# Reshaping an antibody surface for an alanine-rich patch on a HicB family protein

The target is a HicB family protein from *Lichenibacterium minor*, and the binder is an antibody Fv. The chemical problem is a patch with few side chains to hold on to: a run of small alanines, some flexible or greasy residues, a few scattered charges, and loop backbone that offers hydrogen bonds to a partner placed precisely enough. A good binder has to cover the nonpolar ground closely without stranding its own charges there. Every structure and every change in binding described here was predicted by computation; none was measured.

Target sequence: MKPYIGIVHHDAGSAYGVTFPDASGCFSASDTIDDVFVTAEEALGLWLETAAAEMSAIPQPRDLSVLRCDAHWVESFADAAFVIAVPSPARAFHVAA

Starting design: VH: QVQLVQSGAEVKKPGSSVKVSCKASGGSINDYIFSWVRQAPGQGLEWMGWIDPLFGVVNYAQKFQGRVIITADESSNTAYMELNSLKSEDTAVYYCAKAGIRVTDNGEWTFDRYLDIWGQGTMVTVSS VL: DIVLTQTPLSLPVSLGDQASISCRSSQSLLYSDGNTYLHWYLQKPGQSPKLLIYKVSNRASGVPDRFSGSGSGTDFTLKISRVEAEDLGVYFCSQQVSGSTITFGAGTKLELK

Predicted structure:
């Protein structure tokens, strides 16, 4: 299982919001910290299944160390309450047929 | 190199069901998309559906929606097609075929959307 | 569903002839990624279909250069510059532009006069 990095944001009195740098448009929210991982996993699973059903290109998950250096995500990481790694199915090396 | 070997010919009565297997060798079924295509005697090719075994995602042709079930089993490296409520018009050769999935230079999984390897076919005869 | 119309349905030839097969689509086969998902398969007598040409003009591995594909949008052509005995059989065009569904043309039988 290759994990997608989820960036978790939480202001006092609001829901926990999760965004995925490598799964554009995938978002989850939960009312409690105990539910963050479950709701994020469910949202990512649906996003991946939808992309597979449409045969849309699916970005590979990048390592946290790579993502922290991506200028597009620097502010999100700086504002994060915490970061999670959400498992996903992985394909093996594909040899071109 | 991937190879696809299908189960043997079957003779069925109207109203029964058939389940055809397609065993892959030389690669994991989780790395490919598998389609089922049939051909009635003297007729053209008719796509029935495809499966992405890794995600368990299936798409069916509208004509077969409700009668066909396409599944895959990772442990046996085998794809299956089950056709229910058989009619004499279902007499055909049933093929499995696979499409590739590639990782691009941008690090994305992309789908080839063409059938590069075909099984040998399975004759299903429906007669009273 | 996207309908593919092949012409002719039967193409009698002599060996050494040039052959041309048309496939017309009811909708554009250009996808948002810039690829056109129109393919050709050859089914020789008693055999499974085999991929001949993918994405309009790309020959599959082992396919001789006497086969060429062309076209765009809705109109596509397969050409054989000099027909050989091993080229006889039924040619099918196919599409998967949406990703979710595949359709085939009715086939063109290439046969000796």
């Amino acid at each position: 299982m290759k994990p997608y990095i989820g960036i978790v944001h939480h202001d006092a009195g609001s829901a926990y919001g999760v965004t995925f740098p490598d799964a554009s448009g995938c978002f989850s929210a939960s009312d409690t910290i105990d539910d963050v991982f479950v709701t994020a996993e469910e949202a990512l699973g649906l996003w991946l299944e939808t992309a597979a059903a449409e045969m849309s290109a699916i970005p590979q998950p990048r390592d946290l160390s790579v993502l922290r250096c991506d200028a597009h995500w620097v502010e999100s990481f700086a504002d994060a309450a915490f970061v999670i790694a959400v498992p996903s199915p992985a394909r093996a090396f594909h040899v071109a047929a | 190199q991937v190879q696809l070997v299908q189960s043997g010919a079957e003779v069925k009565k109207p109203g029964s069901s058939v389940k055809v297997s397609c065993k892959a060798s030389g690669g994991s079924i989780n790395d490919y998309i598998f389609s089922w295509v049939r051909q009635a005697p003297g007729q053209g090719l008719e796509w029935m559906g495809w499966i992405d075994p890794l995600f368990g995602v299936v798409n069916y042709a509208q004509k077969f929606q409700g009668r066909v079930i396409i599944t895959a089993d990772e442990s046996s490296n085998t794809a299956y097609m089950e056709l229910n409520s058989l009619k004499s018009e279902d007499t055909a050769v049933y093929y499995c075929a696979k499409a590739g999935i590639r990782v691009t230079d941008n690090g994305e999984w992309t789908f080839d959307r063409y059938l590069d390897i075909w099984g040998q076919g399975t004759m299903v005869t429906v007669s009273s | 569903d996207i309908v593919l119309t092949q012409t002719p349905l039967s193409l009698p030839v002599s060996l050494g002839d040039q052959a041309s097969i048309s496939c017309r689509s009811s909708q554009s086969l250009l996808y948002s990624d810039g690829n056109t998902y129109l393919h050709w398969y050859l089914q020789k007598p008693g055999q499974s279909p085999k991929l001949l040409i993918y994405k309009v003009s790309n020959r599959a591995s082992g396919v001789p250069d006497r086969f060429s594909g062309s076209g765009s949008g809705t109109d596509f052509t397969l050409k054989i510059s000099r027909v050989e005995a091993e080229d006889l059989g039924v040619y099918f065009c196919s599409q998967q532009v949406s990703g979710s569904t595949i359709t085939f043309g009715a086939g063109t039988k290439l046969e000796l006069k």

Residues are numbered sequentially along each chain, not by an antibody numbering scheme.

On the target, the site combines a helix bearing E49, A52 and A53, the loop from M55 to P61, the stretch from R91 to A97, and M1 at the chain start. In the starting model VH did nearly all the work. CDR-H2 laid F55 and V57 against the helix, while D52 formed a salt bridge with R91. CDR-H3 ran along the M55–P61 loop, with W109 and F111 as its large aromatic residues.

## Step 1: VH F55K/N59Y

Both swaps fell in CDR-H2. F55 sat in a greasy pocket made by the target's L48, A52, I58 and P89, and the side chain of N59 hydrogen-bonded to the backbone of A53. Lysine replaced the first and tyrosine the second.

The pair was predicted to be severely damaging, so the starting design stayed the running best. The model could not place either new residue reliably, which leaves no contacts to interpret. A likely factor is lysine's charge, which is poorly suited to a nonpolar pocket, but the pair does not separate the two effects.

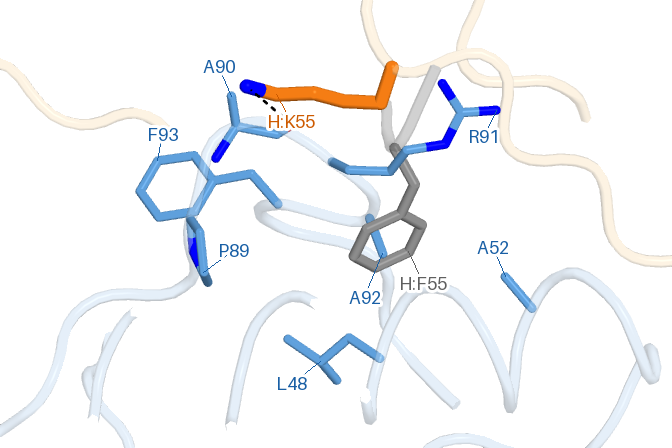
Close-up of VH F55K, with the old side chain in gray, the new one in orange and target residues L48, A52, P89, A90, R91, A92 and F93 in blue. Here and below, any dashes link polar atoms that lie close in one sampled model; the discussion ignores those that don't recur across predictions.

## Step 2: VH N30E/F55R

This step put arginine at position 55, in the same pocket, and glutamate at N30 in CDR-H1. N30 had used its backbone to hydrogen-bond to R91 of the target.

Predicted affinity fell sharply, and neither swap was kept. The placement of both residues was again too uncertain to read. Arginine brings a positive charge to a pocket that is mostly nonpolar and has R91 nearby, which probably counted against it. What N30E contributed remains unknown.

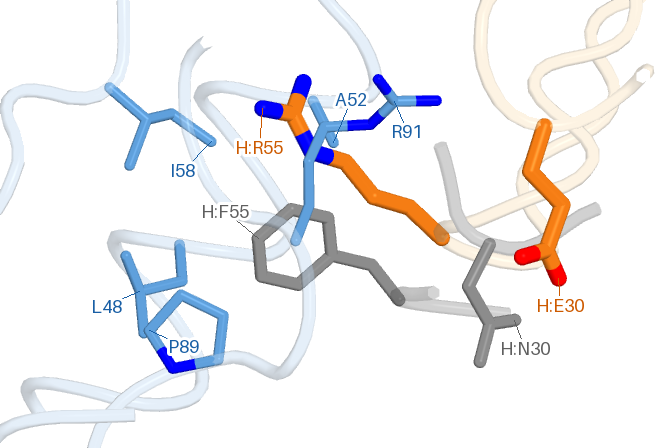
Close-up of VH F55R and N30E, with target residues L48, A52, I58, P89 and R91.

## Step 3: VH R102W

R102, in CDR-H3, lay at the edge of the interface, with only a marginal approach to the target's A97. Tryptophan replaced it as a single swap.

It was predicted to bind more weakly than the running best, which was still the starting design. The contacts do not explain why: W102 settled against H94, and F55 picked up a contact with R91, both of which look favorable on paper. A new contact is not always a net gain.

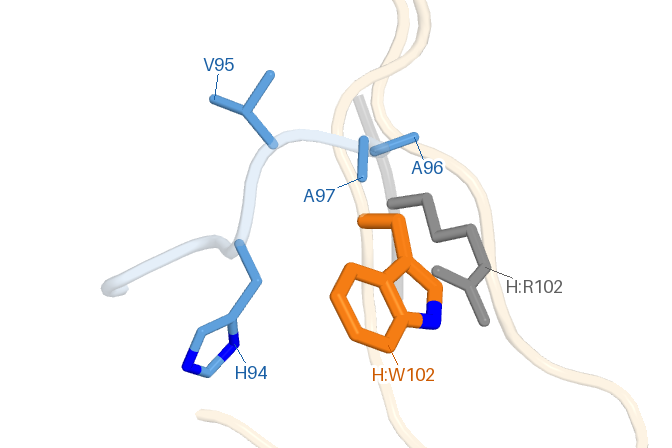
Close-up of VH R102W, with target residues H94, V95, A96 and A97.

## Step 4: VH L54R/I101F

L54 in CDR-H2 rested on the target's P89 and R91, and I101 in CDR-H3 also leaned on R91. The swaps introduced arginine at 54 and phenylalanine at 101.

The result was a predicted loss, and the starting design carried on unchanged. The binder shifted on the target. R54 paired with R91 through backbone and lay against F93, while F101 moved to V95. The salt bridge between D52 and R91 disappeared, as did N30's hydrogen bond to R91. One plausible cause is the placing of a second positive charge beside R91, though I101F could also have contributed.

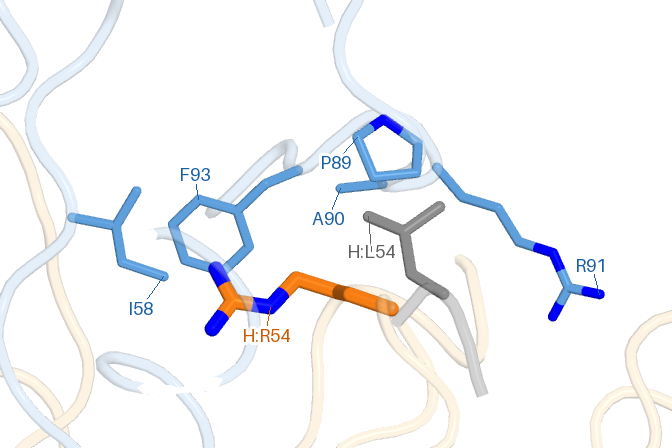
Close-up of VH L54R, with target residues I58, P89, A90, R91 and F93.

## Step 5: VL S98H

This swap moved to the light chain. S98 in CDR-L3 came only marginally near E54 of the target, and histidine took its place.

The change was predicted to be tolerated, with no real difference from the running best, so it was not carried forward. H98 made no lasting contact with the target. That fits a position at the rim, where a larger side chain has little to engage.

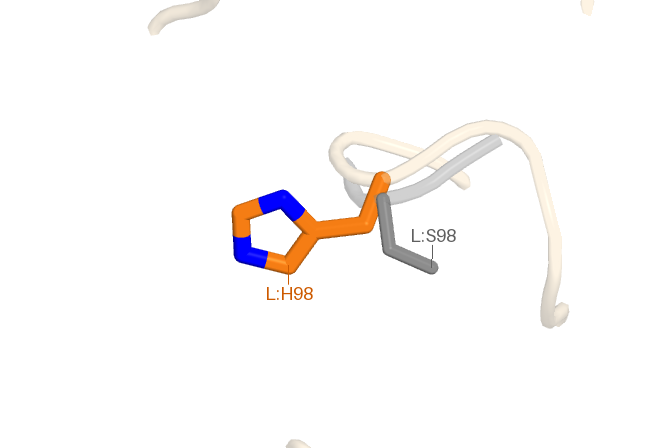
Close-up of VL S98H, with no target residue close enough to be drawn.

## Step 6: VH N30A/D31Y

Both swaps were in CDR-H1. N30 supplied the backbone hydrogen bond to R91, while the side chain of D31 hydrogen-bonded to the backbone of A92 and lay against H94. Alanine and tyrosine replaced them.

Together they were predicted to be strongly damaging, and the starting design remained in place. The pose moved: A30 lost its hold on the target, Y31 turned to V95, and the D52–R91 salt bridge was gone. E108 did gain a contact with Q60, and R113 a hydrogen bond to the backbone of E54. Losing the polar contacts made by D31 may be part of the reason, but the two swaps cannot be judged separately.

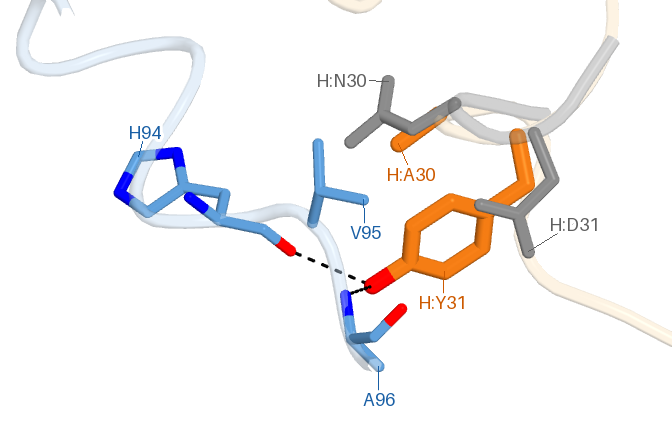
Close-up of VH D31Y and N30A, with the old binder laid onto the new pose and target residues H94, V95 and A96.

## Step 7: VH L54N

Position 54 was changed by itself here, from the leucine that touched P89 and R91 to asparagine.

Predicted affinity was essentially unchanged, and leucine was retained. N54 hydrogen-bonded to R91 and packed against it. The pose also shifted, bringing F55 and W109 onto M1 and W109 onto P61, at the expense of the D52–R91 salt bridge and N30's hydrogen bond. Asparagine is polar but uncharged, so it can probably sit beside R91 without the repulsion expected of arginine.

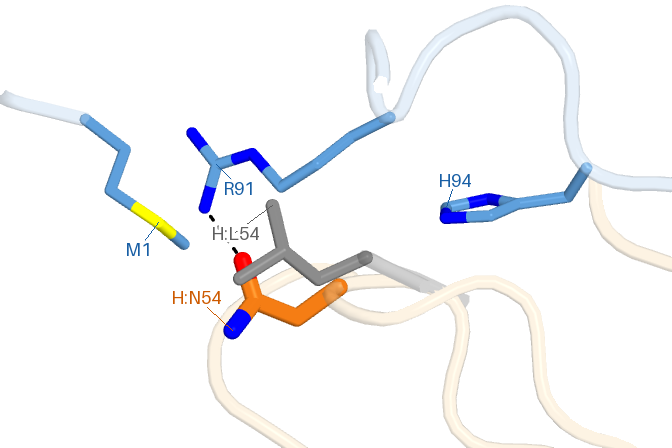
Close-up of VH L54N, with the old binder laid onto the new pose and target residues M1, R91 and H94.

## Step 8: VH F55P/F111L

Two phenylalanines were replaced at once. F55 filled the pocket of L48, A52, I58 and P89, and F111 in CDR-H3 packed on M55 and I58. Proline went in at 55 and leucine at 111.

A large predicted loss followed, and both phenylalanines stayed in the running best. Neither new residue could be placed with confidence. Both swaps remove an aromatic ring and reduce side-chain size, so lost coverage of the nonpolar surface is a reasonable inference, with the share due to each unknown.

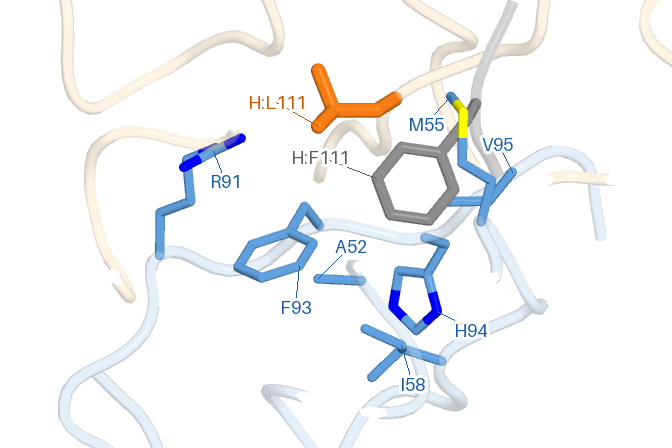
Close-up of VH F111L, with target residues A52, M55, I58, R91, F93, H94 and V95.

## Step 9: VH T110I/VL G99T

This pair spanned both chains. T110 in CDR-H3 was only just within reach of A57, and G99 in CDR-L3 was similarly marginal to E54 and M55. The new residues were isoleucine and threonine.

The combination was predicted to bind more weakly, and the starting design was kept. Locally, both swaps did what added bulk might be expected to do: I110 packed on A57, and T99 on E54 and M55. Elsewhere, N59 lost its hydrogen bond to the backbone of A53, V57 lost A52, and I101 lost R91. The extra bulk may have cost more in those contacts than it returned.

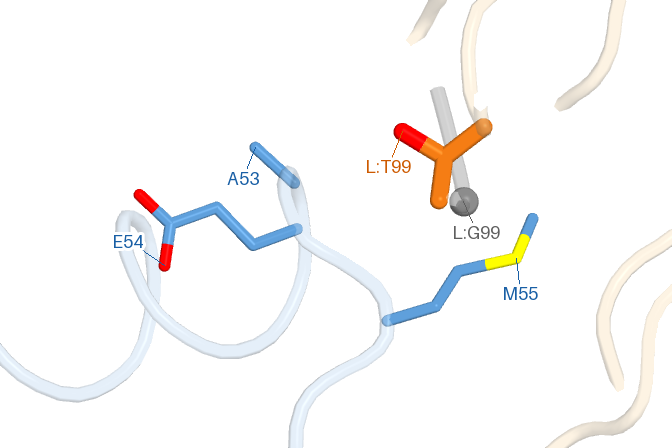
Close-up of VL G99T, with target residues A53, E54 and M55.

## Step 10: VH D105E/E108I

D105 in CDR-H3 had no lasting contact with the target, whereas E108 packed on A57 and P59. Glutamate replaced the first and isoleucine the second.

Predicted affinity decreased, leaving the starting design as the running best. I108 kept A57 but lost P59, and F55 lost I58. E105 edged toward V95 and A96, while F55, I101 and V103 gained contacts with R91, F93 and Q60 respectively. Bringing an acid closer to nonpolar V95 and A96 may have hurt, but the pair cannot show whether D105E or E108I was responsible.

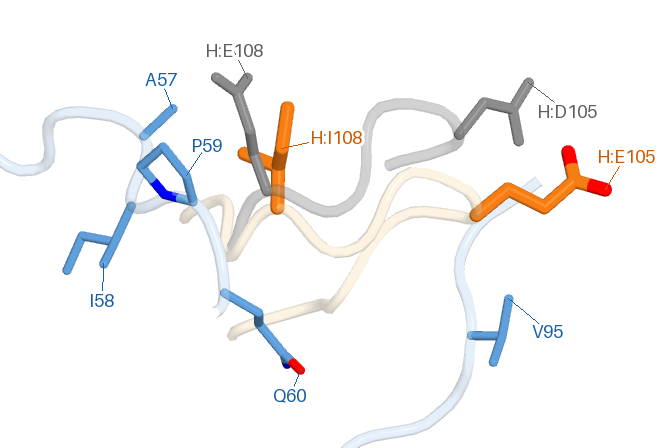
Close-up of VH E108I and D105E, with target residues A57, I58, P59, Q60 and V95.

## Step 11: VH G107Y

G107 in CDR-H3 contributed through its backbone, which hydrogen-bonded with the backbone of Q60. Tyrosine replaced it.

The swap was predicted to be neutral, so glycine stayed. Y107 preserved the same backbone pairing, and its large side chain added no lasting contact. That probably explains the flat result: what mattered to the target here was available with either residue.

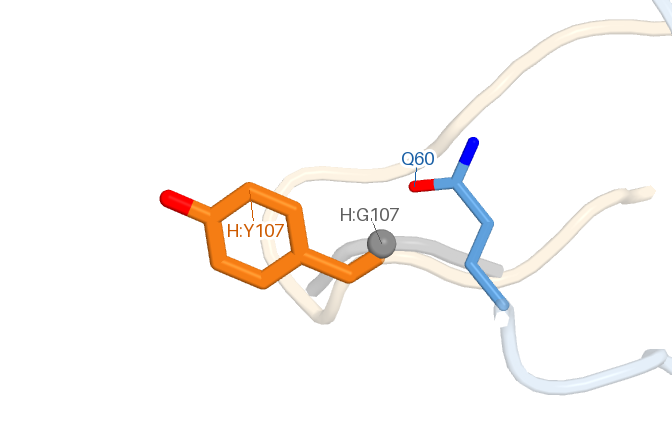
Close-up of VH G107Y, with target residue Q60.

## Step 12: VH V103T/W109Q

V103 had no lasting contact with the target. W109 had many: backbone pairing with I58, a side-chain hydrogen bond to Q60, and packing on Q60, A90 and R91. Threonine and glutamine replaced them.

The pair was predicted to be advantageous, and both swaps entered the running best. The contacts do not readily explain this. T103 still touched nothing steadily, and Q109 retained only packing on F93. D31 gained a hydrogen bond to H94, and I101 moved from R91 to F93, but G107 lost its pairing with Q60. At this point the gain belonged to the pair, not to either swap.

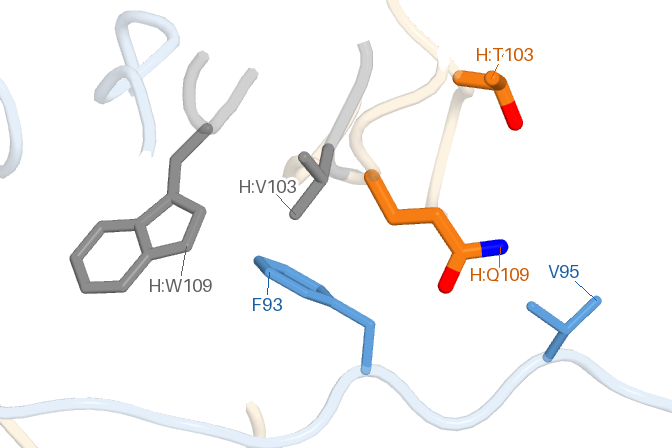
Close-up of VH W109Q and V103T, with the old binder laid onto the new pose and target residues F93 and V95.

## Step 13: VH Q109W

With T103 in place, position 109 was changed from glutamine, which packed on F93, to tryptophan, the residue found in the starting design.

Predicted affinity rose, and W109 joined T103 in the running best. The pose shifted so that W109 packed on M1, I58, Q60 and P61 and regained its backbone pairing with I58. L54 and F55 also reached M1, and T103 now hydrogen-bonded to Q60. These gains came despite the loss of N30's hydrogen bond to R91 and D31's to the backbone of A92. Tryptophan's broad aromatic surface likely suits this largely nonpolar ground better than glutamine does.

The step also clarified the previous one. The running best now differed from the starting design only by V103T, so that swap was predicted to help on its own.

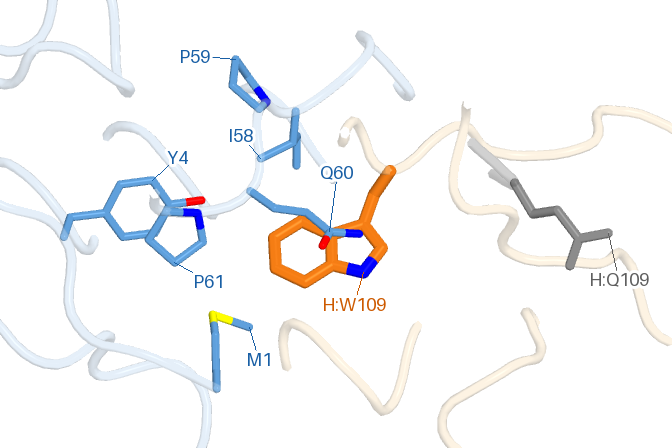
Close-up of VH Q109W, with the old binder laid onto the new pose and target residues M1, Y4, I58, P59, Q60 and P61.

## Step 14: VH N106E/T110I

N106 in CDR-H3 had no lasting contact with the target, and T110 was only marginally near A57. Glutamate and isoleucine replaced them.

The pair was predicted to be highly damaging, and the running best kept N106 and T110. E106 still made no lasting contact, while I110 packed on A57. The pose moved, costing L54 its contact with M1, W109 its contact with P61, and E108 its contact with I58. Losing that nonpolar packing may account for some of the drop; the swaps were not tested apart.

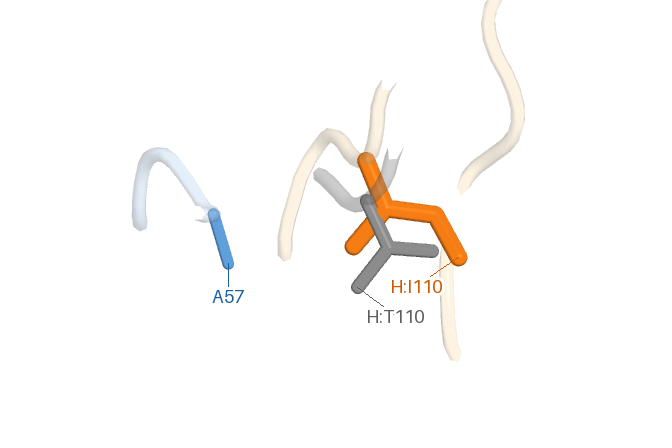
Close-up of VH T110I, with target residue A57.

## Step 15: VH D52T/E108I

By this stage D52 no longer held R91 and was only marginally near A52. E108 packed on I58 and P59. Threonine replaced the aspartate, and isoleucine the glutamate.

The double swap was predicted to bind more tightly, and both residues were carried forward. T52 remained marginal to A52, while I108 packed on A57 and P59. V57 and F111 each gained A52. An uncharged, greasy side chain plausibly suits A57 and P59 better than an acid does. Still, E108I had been part of a predicted loss in step 10, where its contact with P59 was missing, and the credit here cannot be divided between the two swaps.

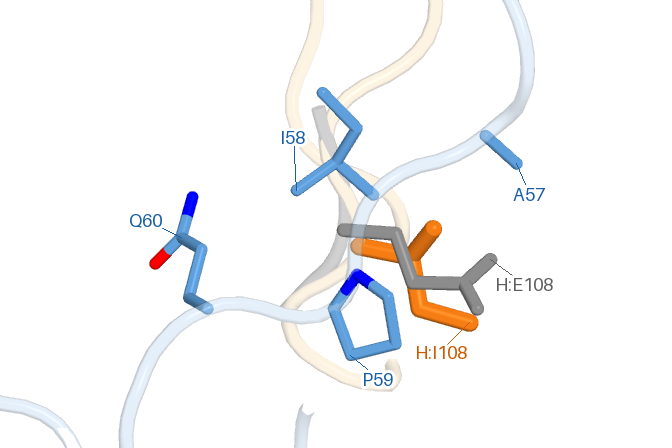
Close-up of VH E108I, with target residues A57, I58, P59 and Q60.

## Step 16: VH F111L

F111 now packed on A52, M55, S56 and I58. Leucine replaced it, this time as a single swap.

It was predicted to be damaging, and phenylalanine stayed. L111 held on to M55 alone, and I33 lost its own contact with M55, although R113 gained a hydrogen bond to the backbone of E54. The smaller, nonaromatic side chain probably covers too little of this surface.

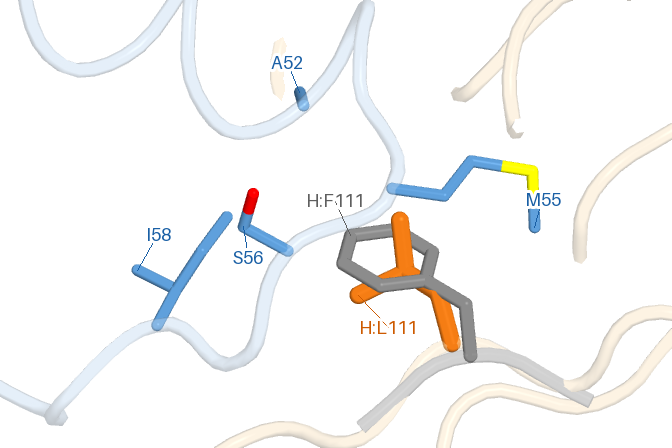
Close-up of VH F111L, with target residues A52, M55, S56 and I58.

## Step 17: VH T103S/VL G99S

T103 hydrogen-bonded to Q60, and G99 in CDR-L3 came marginally near E54 and M55. Serine replaced both.

Predicted affinity held level, so the running best was left as it was. S103 kept the hydrogen bond to Q60, as might be expected from the hydroxyl that serine and threonine share. S99 made no lasting contact. New backbone pairings from G56 and V58 to H94, and from V58 to A96, brought no overall predicted gain.

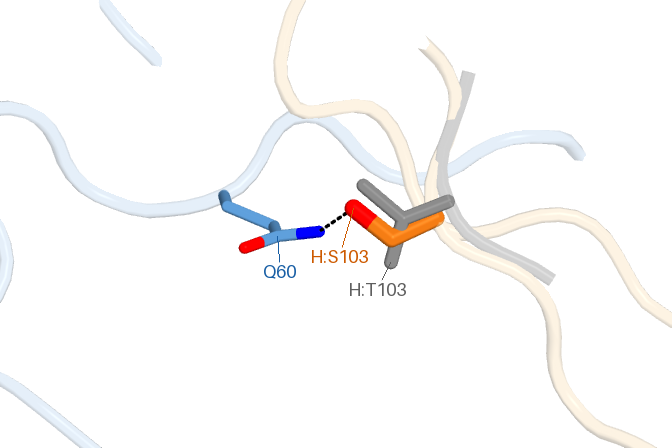
Close-up of VH T103S, with target residue Q60.

## The final design

The best design overall was the one reached at step 15. It carries three VH swaps relative to the start, D52T/V103T/E108I, with VL unchanged, and is predicted to bind far more tightly than the starting design.

Final design: VH: QVQLVQSGAEVKKPGSSVKVSCKASGGSINDYIFSWVRQAPGQGLEWMGWITPLFGVVNYAQKFQGRVIITADESSNTAYMELNSLKSEDTAVYYCAKAGIRTTDNGIWTFDRYLDIWGQGTMVTVSS VL: DIVLTQTPLSLPVSLGDQASISCRSSQSLLYSDGNTYLHWYLQKPGQSPKLLIYKVSNRASGVPDRFSGSGSGTDFTLKISRVEAEDLGVYFCSQQVSGSTITFGAGTKLELK

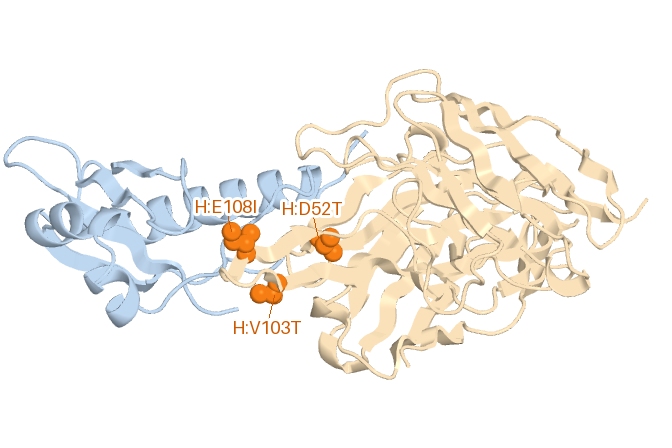
The whole final complex, with the target in pale blue, the binder in pale orange and the side chains that differ from the start shown as orange spheres.

## What this target wants from a binder

The predictions favor a VH-dominated interface built on broad nonpolar contact. W109 should stay a large aromatic: with T103 present, tryptophan was predicted to outperform glutamine, and it covers M1, I58, Q60 and P61. F111 should stay phenylalanine, since leucine alone was predicted to weaken binding. F55 probably needs to stay aromatic as well. Lysine, arginine and proline all accompanied large predicted losses there, though always alongside another swap.

Polar groups appear most useful where they have a definite partner. At position 103, a small hydroxyl side chain suits Q60, and threonine and serine looked interchangeable, with the caveat that serine was tried together with a light-chain swap. G107 contributes through its backbone and tolerated tyrosine. Position 54 accepted leucine or asparagine, while arginine there, next to R91, belonged to a losing pair.

Position 108 seems to favor a nonpolar side chain against A57 and P59, but only in the right surroundings: isoleucine appeared in one predicted loss and one predicted gain, each time with a partner swap. Threonine at 52 is supported only as part of that gain.

The predictions advise against placing charge in the F55 pocket and against adding bulk at the rim merely to create a contact. R102W lost despite its new packing, and T110I appeared in two losing pairs. The light-chain positions tested offered little: S98H was neutral, and neither swap at G99 came with a predicted gain.